The starting design is a 65-residue minibinder directed at a conserved phage C-terminal domain-containing protein from Sporosarcina. It lies against the target with its first two helices and the loop that joins them. All structures here are computed, and every change in binding is a prediction that no measurement has confirmed.

Target sequence: MTAESPQEEVQIAPSTEGKMPLAITKEVKSIKKNLVENDLDVVSVIEYLNDIANKQFKASSKATARLVKGRFSEGYTVADCKKAIDTKAKNWLDDPHWQKYLRPSTLFNATNFENYLEESRAVTCQKAVHQSHSN

Starting binder sequence: QLLRRIRRQIRDLEGFSDDDFAANIPILMHENRGSPAAIRVLRRALRRNRRRARARRAAGLPAPQ

Here is the predicted structure of the unmutated complex.
Amino acid sequence: MTAESPQEEVQIAPSTEGKMPLAITKEVKSIKKNLVENDLDVVSVIEYLNDIANKQFKASSKATARLVKGRFSEGYTVADCKKAIDTKAKNWLDDPHWQKYLRPSTLFNATNFENYLEESRAVTCQKAVHQSHSN
Amino acid sequence: QLLRRIRRQIRDLEGFSDDDFAANIPILMHENRGSPAAIRVLRRALRRNRRRARARRAAGLPAPQ
Repeated sequence: MTAESPQEEVQIAPSTEGKMPLAITKEVKSIKKNLVENDLDVVSVIEYLNDIANKQFKASSKATARLVKGRFSEGYTVADCKKAIDTKAKNWLDDPHWQKYLRPSTLFNATNFENYLEESRAVTCQKAVHQSHSN
Repeated sequence: QLLRRIRRQIRDLEGFSDDDFAANIPILMHENRGSPAAIRVLRRALRRNRRRARARRAAGLPAPQ
């Protein structure tokens, strides 16, 4: 039996593009730059988590990067990730049981992340307004 | 629909260490404790993970990242 997984995942056929108007001109560099920028963004997120939680998670971990990039592909930003980290660190960092869940596999799991970010937004909204209706 | 979301969350845990996988299951079970079907899926996933972790340990294979 000679069935094996193909390993031809790096056959991206880029086209060269500039980024003058809306970043859709000459976007092959931007696409490759976006991939590099996403890696740098993953590093930013994971380093922030490490600083807050006093941990040494590796941003180069394939599984960790996949989850964080998955959140980026869903439209979330580095700032969103940091807000989720901040929100959960406030609750979990000083708790010997919960502090171990300040980790990428928990924080950036799709449903978990959405809940944590929603929690951070409720705190921000609560702090910012209490007069007019809120959506 | 619920089971599709739960399976995605379980797949999100693949590639992490066996301990990471196991640690996340109680969180998912708590969030889905109103669904016996979801709990059953999560328990099966945990058992499979534990069985595979033991087999990897016995074979000397590295744990997933």

On binder helix 1, R5 and Q9 hydrogen-bond to the target loop carrying N109 and T111, while D12, L13 and E14 reach target R66, L67 and S105. The binder's loop residue F16 rests against target A63, T64, L67 and S105. On helix 2, D20, N24 and I27 meet target Y101, R103, S105 and T106. Each variant is compared with its parent, the best design at that point.

D12G removes a helix 1 side chain that packs against target L67, at a residue that also has a backbone hydrogen bond with target R66. With D12G in place, the binder is predicted to bind far worse, and the substitution is discarded. No reliable pose emerges. Glycine probably gives up both the packing and some helix stability, along with a negative charge near R66.

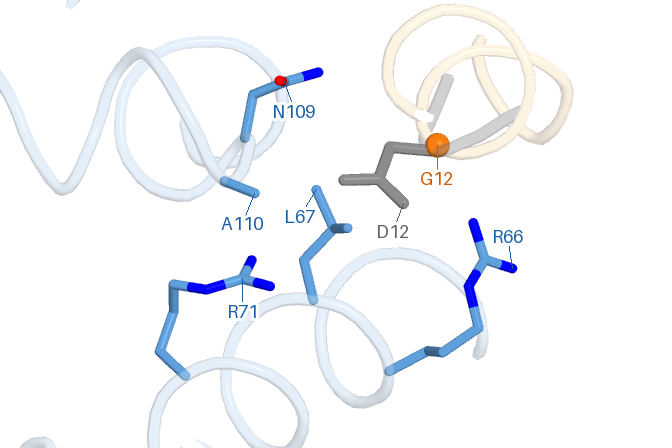
D12G near target R66, L67 and R71, with the variant overlaid on the parent's pose, the old side chain in gray, the new in orange and target residues in blue. In every panel, a dashed line is a polar contact in that particular model; the text goes by what most predictions agree on, which may be fewer bonds.

L13K puts a long, charged side chain in place of the helix 1 leucine that lies against target S105. It likely makes the binder much looser than the parent in the prediction, and is dropped. The complex cannot be modelled with confidence. Leucine may fill a sheltered space where a charge is costly.

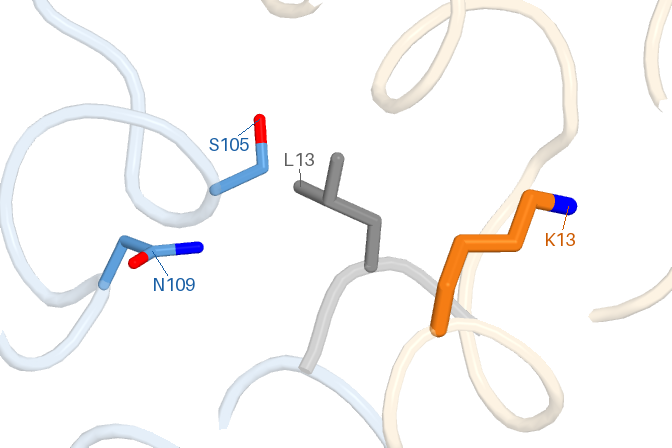
L13K beside target S105 and N109, overlaid on the parent's pose.

F16N replaces the loop phenylalanine that covers target A63, T64, L67 and S105. The substitution seems to hurt predicted binding severely and is not kept. The binder's placement becomes uncertain, plausibly because a small amide cannot cover this partly nonpolar patch.

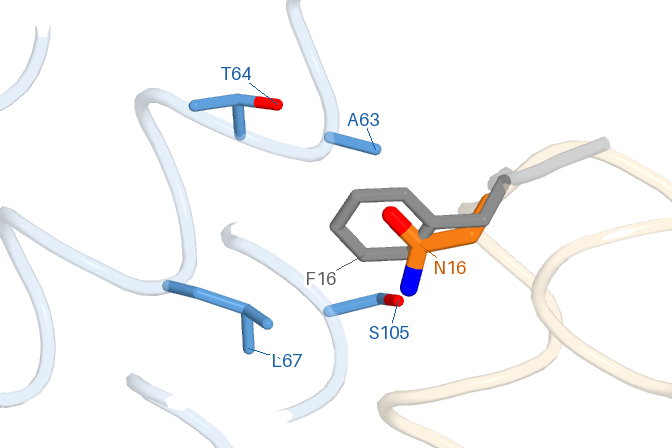
F16N among target A63, T64, L67 and S105, overlaid on the parent's pose.

G15D adds an acidic side chain at the end of helix 1, where glycine only grazes target A63. With it, the binder is expected to bind worse, so glycine stays. The variant has no dependable pose. The old contact is too slight to explain this, but there may be little room here, or the turn into the loop may need glycine's flexibility.

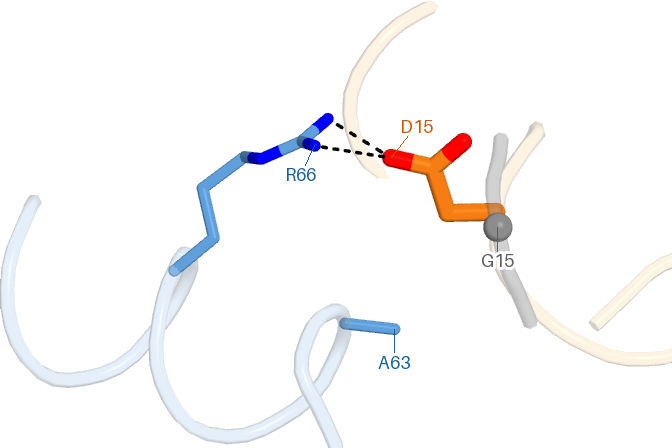
G15D next to target A63 and R66.

F16H puts a smaller, polar ring where phenylalanine meets target A63, T64, L67 and S105. The computed result is a far looser binder than the parent, and it is set aside. No convincing complex forms in the model, suggesting that a ring alone is insufficient without phenylalanine's size or nonpolar face.

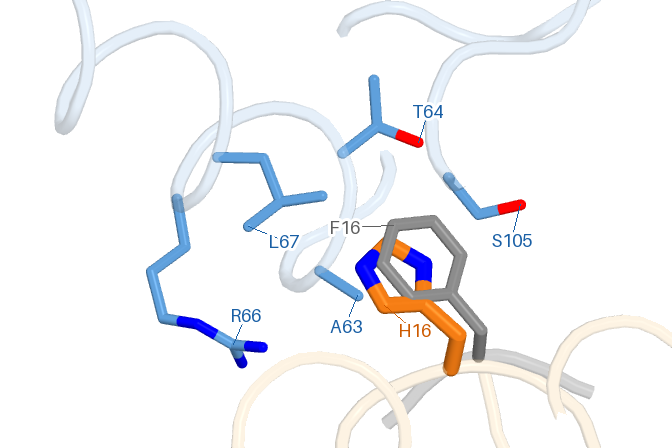
F16H with target A63, T64, R66, L67 and S105, overlaid on the parent's pose.

G15M places a flexible, nonpolar side chain at the glycine that brushes target A63. It appears to harm predicted binding and is rejected. The pose is again unresolved. Since both aspartate and methionine lose ground, the likelier problem is having a side chain here, whatever its charge.

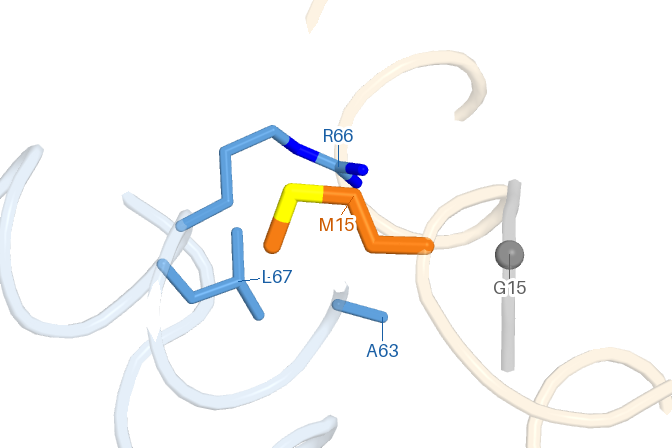
G15M near target A63, R66 and L67, overlaid on the parent's pose.

E31N shortens and neutralizes a helix 2 residue that lightly touches target T111, N112 and N115. With E31N in place, the binder is predicted to bind better, and this variant becomes the parent. Binder N31 keeps only a glancing contact with N112, so the contacts do not explain the gain. Removing an unpaired charge from the rim of the interface is one possibility.

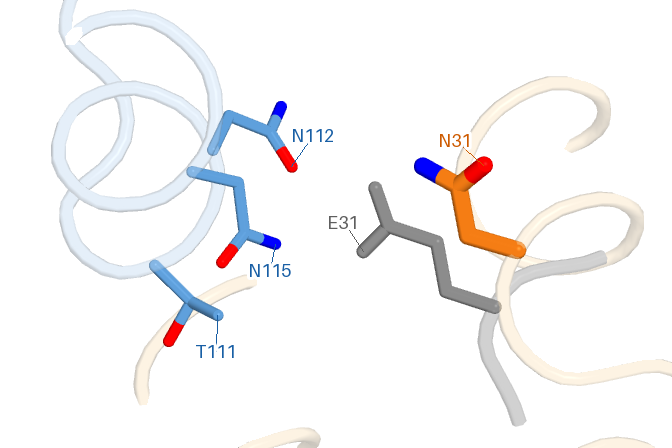
E31N facing target T111, N112 and N115.

F16Q tries a longer amide in place of the ring that sits on target A63, T64, L67 and S105. Relative to the parent, it makes for a much weaker binder in the prediction and is abandoned. No trustworthy pose is found. Extra reach evidently does not replace a broad hydrophobic surface.

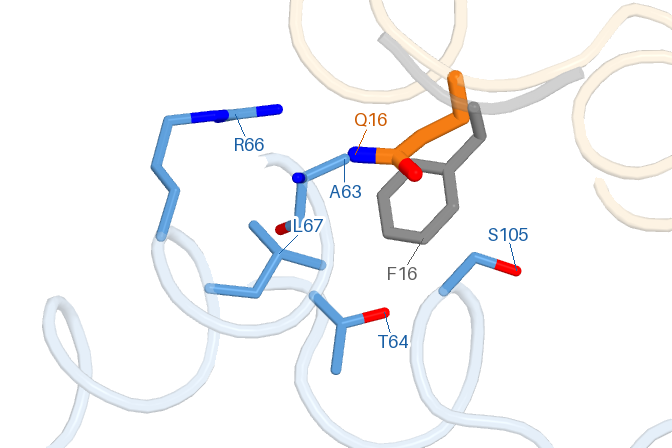
F16Q with target A63, T64, R66, L67 and S105, overlaid on the parent's pose.

L28M exchanges a branched helix 2 side chain, in marginal contact with target N112, for an unbranched one. It seems to hurt computed binding, and leucine is retained. Binder M28 skims target N109 instead, and binder D20 gains packing against target S105. These small shifts offer no clear reason for the loss.

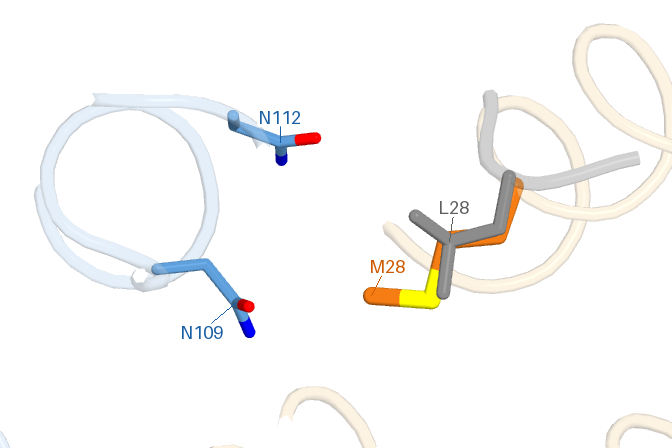
L28M near target N109 and N112.

L13Y enlarges the helix 1 leucine, which in the current parent only brushes target S105 and N109. The binder is expected to bind far worse with it, and it is not carried forward. Its position on the target is poorly defined. Taken with the lysine result, this suggests a snug site unsuited to longer side chains with polar tips.

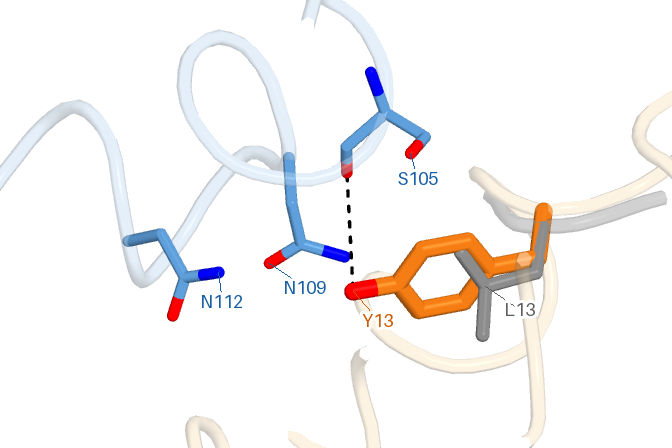
L13Y beside target S105, N109 and N112.

D20G removes the helix 2 aspartate that packs against target R103, forms a salt bridge with it and hydrogen-bonds to target S105. The predicted binder is far looser than the parent, so aspartate remains. The model yields no secure pose. Glycine can make neither polar side-chain interaction and may also loosen the helix.

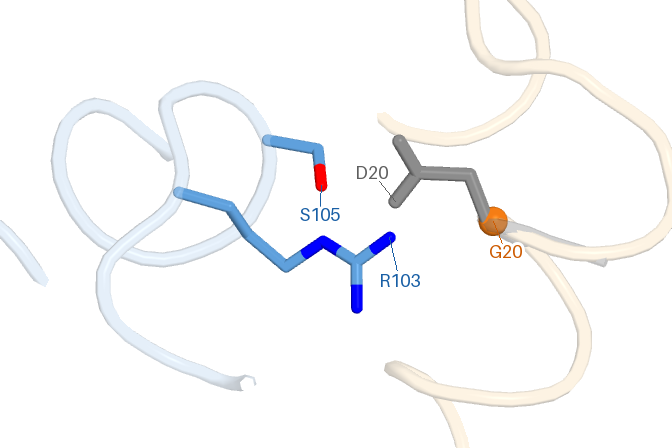
D20G by target R103 and S105, overlaid on the parent's pose.

F16L keeps the loop residue hydrophobic but removes the ring that contacts target A63, T64, L67 and S105. It appears to damage modelled binding greatly and is discarded. The variant finds no settled placement, which implies that hydrophobicity is not enough without phenylalanine's size and flat shape.

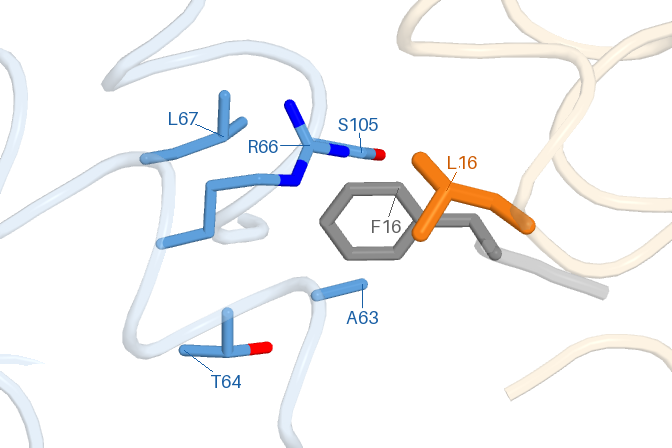
F16L with target A63, T64, R66, L67 and S105, overlaid on the parent's pose.

A23E introduces an acid on helix 2, where alanine packs against target Y101. With A23E in place, the binder is predicted to bind far better, and the substitution joins E31N in the parent. Binder E23 retains the Y101 contact, packs against target K100 and forms salt bridges with K100 and R103. Glutamate probably suits the site because its hydrocarbon stem lies along the tyrosine while its carboxylate reaches positive charges that alanine cannot.

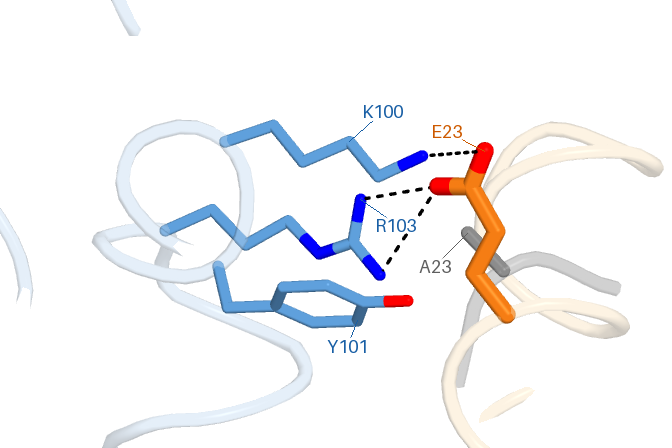
A23E among target K100, Y101 and R103.

F16L is tested on this new parent, whose phenylalanine still lies on target A63, T64, L67 and S105. It again gives a much looser binder in the prediction and is dropped. The pose is once more uncertain, so the added salt bridges apparently cannot compensate for the missing ring.

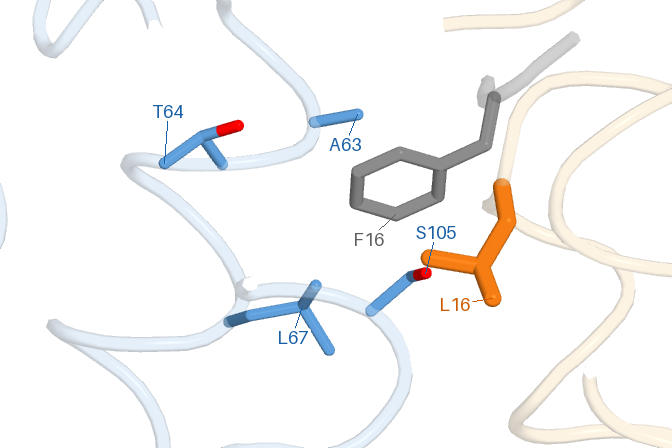
F16L near target A63, T64, L67 and S105.

E23R reverses the charge of the residue that packs on target K100 and Y101 and pairs with K100 and R103. It seems to hurt predicted binding badly, and glutamate is kept. Binder R23 preserves the packing but loses the salt bridges and brings a positive charge close to target R103. A new salt bridge from binder R5 to target E114 does not offset this. Because the packing survives, charge is the likely deciding factor at position 23.

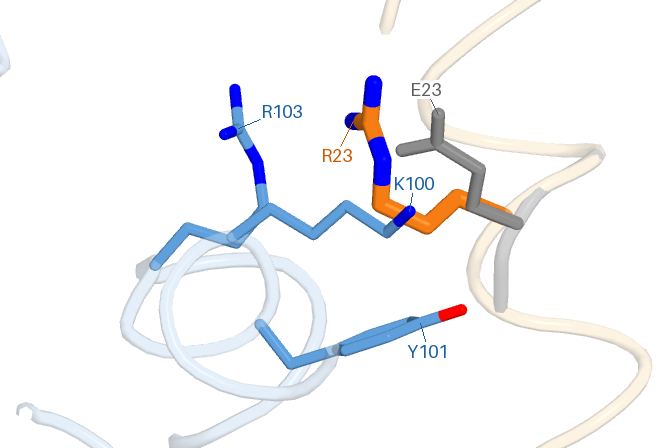
E23R among target K100, Y101 and R103.

Q9T shortens the helix 1 glutamine that packs against target N109 and hydrogen-bonds to it, including through the backbone. With Q9T, the binder is expected to bind better, and the variant becomes the parent. Binder T9 gives up those hydrogen bonds but packs on N109 and T111 and bonds to both the backbone and side chain of T111. Binder R5 gains packing on target A110 and T111, and binder L28 on T111, while binder D20 loses its packing on target R103. The shorter side chain may let the target loop settle closer to both helices.

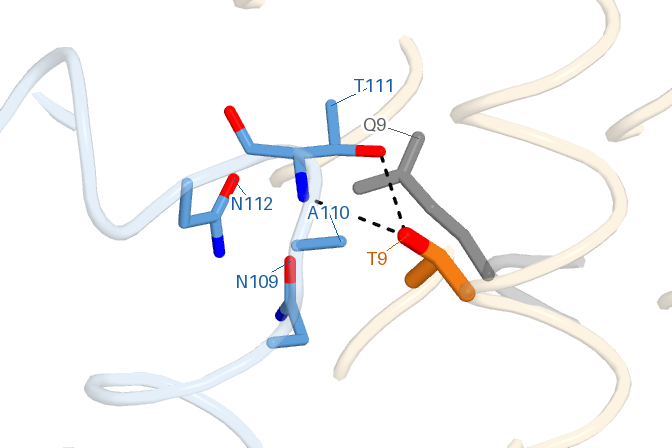
Q9T against target N109, A110, T111 and N112.

I27R puts a charged side chain in place of the helix 2 isoleucine that rests on target W98 and Y101. It makes the modelled binder far looser than the parent and is rejected. The binder adopts a different pose, with R27 packing on target H97 and hydrogen-bonding to the backbone of target N135. Arginine is probably a poor substitute for compact, nonpolar contact with the aromatic rings.

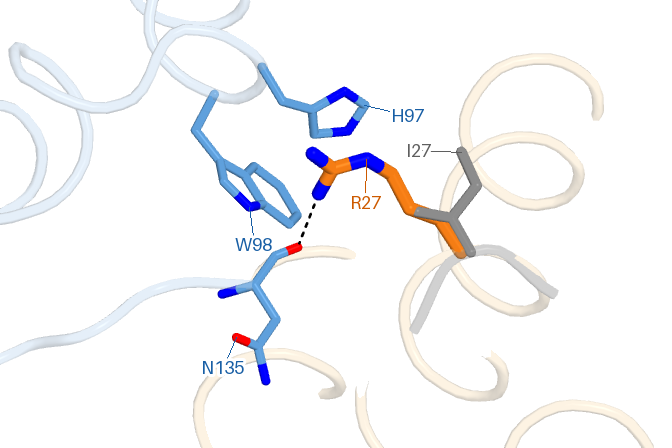
I27R with target H97, W98 and N135, the parent overlaid on the variant's pose.

The best design overall is Q9T/A23E/E31N. It is predicted to bind far better than the starting design, and its interface is modelled with confidence.

Final binder sequence: QLLRRIRRTIRDLEGFSDDDFAENIPILMHNNRGSPAAIRVLRRALRRNRRRARARRAAGLPAPQ

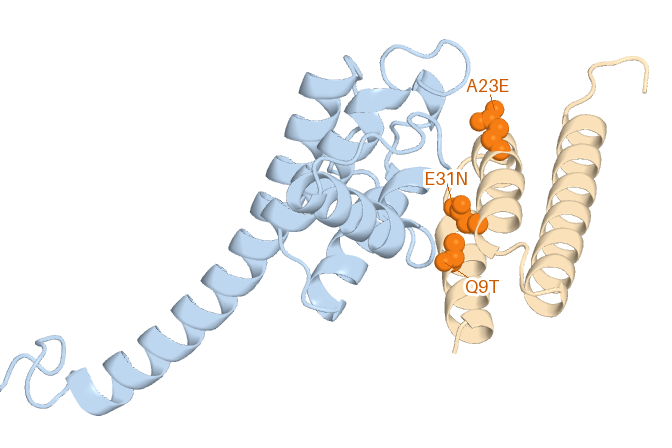
The whole final complex, with the target in pale blue, the binder in pale orange and the side chains that differ from the start as orange spheres.

Against this target, the predictions favor a hydrophobic contact surface flanked by well-placed acids. Binder F16 covers target A63, L67 and S105, and none of the smaller or more polar residues tried can replace it. Binder L13 beside target S105 and I27 on target W98 and Y101 appear to need compact, nonpolar side chains. Acids are favored at binder position 12, which pairs with target R66 in the final model, and at positions 20 and 23, where they answer target R103 and, from 23, K100. A short hydroxyl-bearing residue at binder position 9 suits target T111. For less clear reasons, leucine is preferred to methionine at binder position 28, and asparagine to glutamate at 31. The predictions argue against adding a side chain at binder position 15, using glycine at 12 or 20, putting tyrosine at 13, and placing a positive charge at 13, 23 or 27.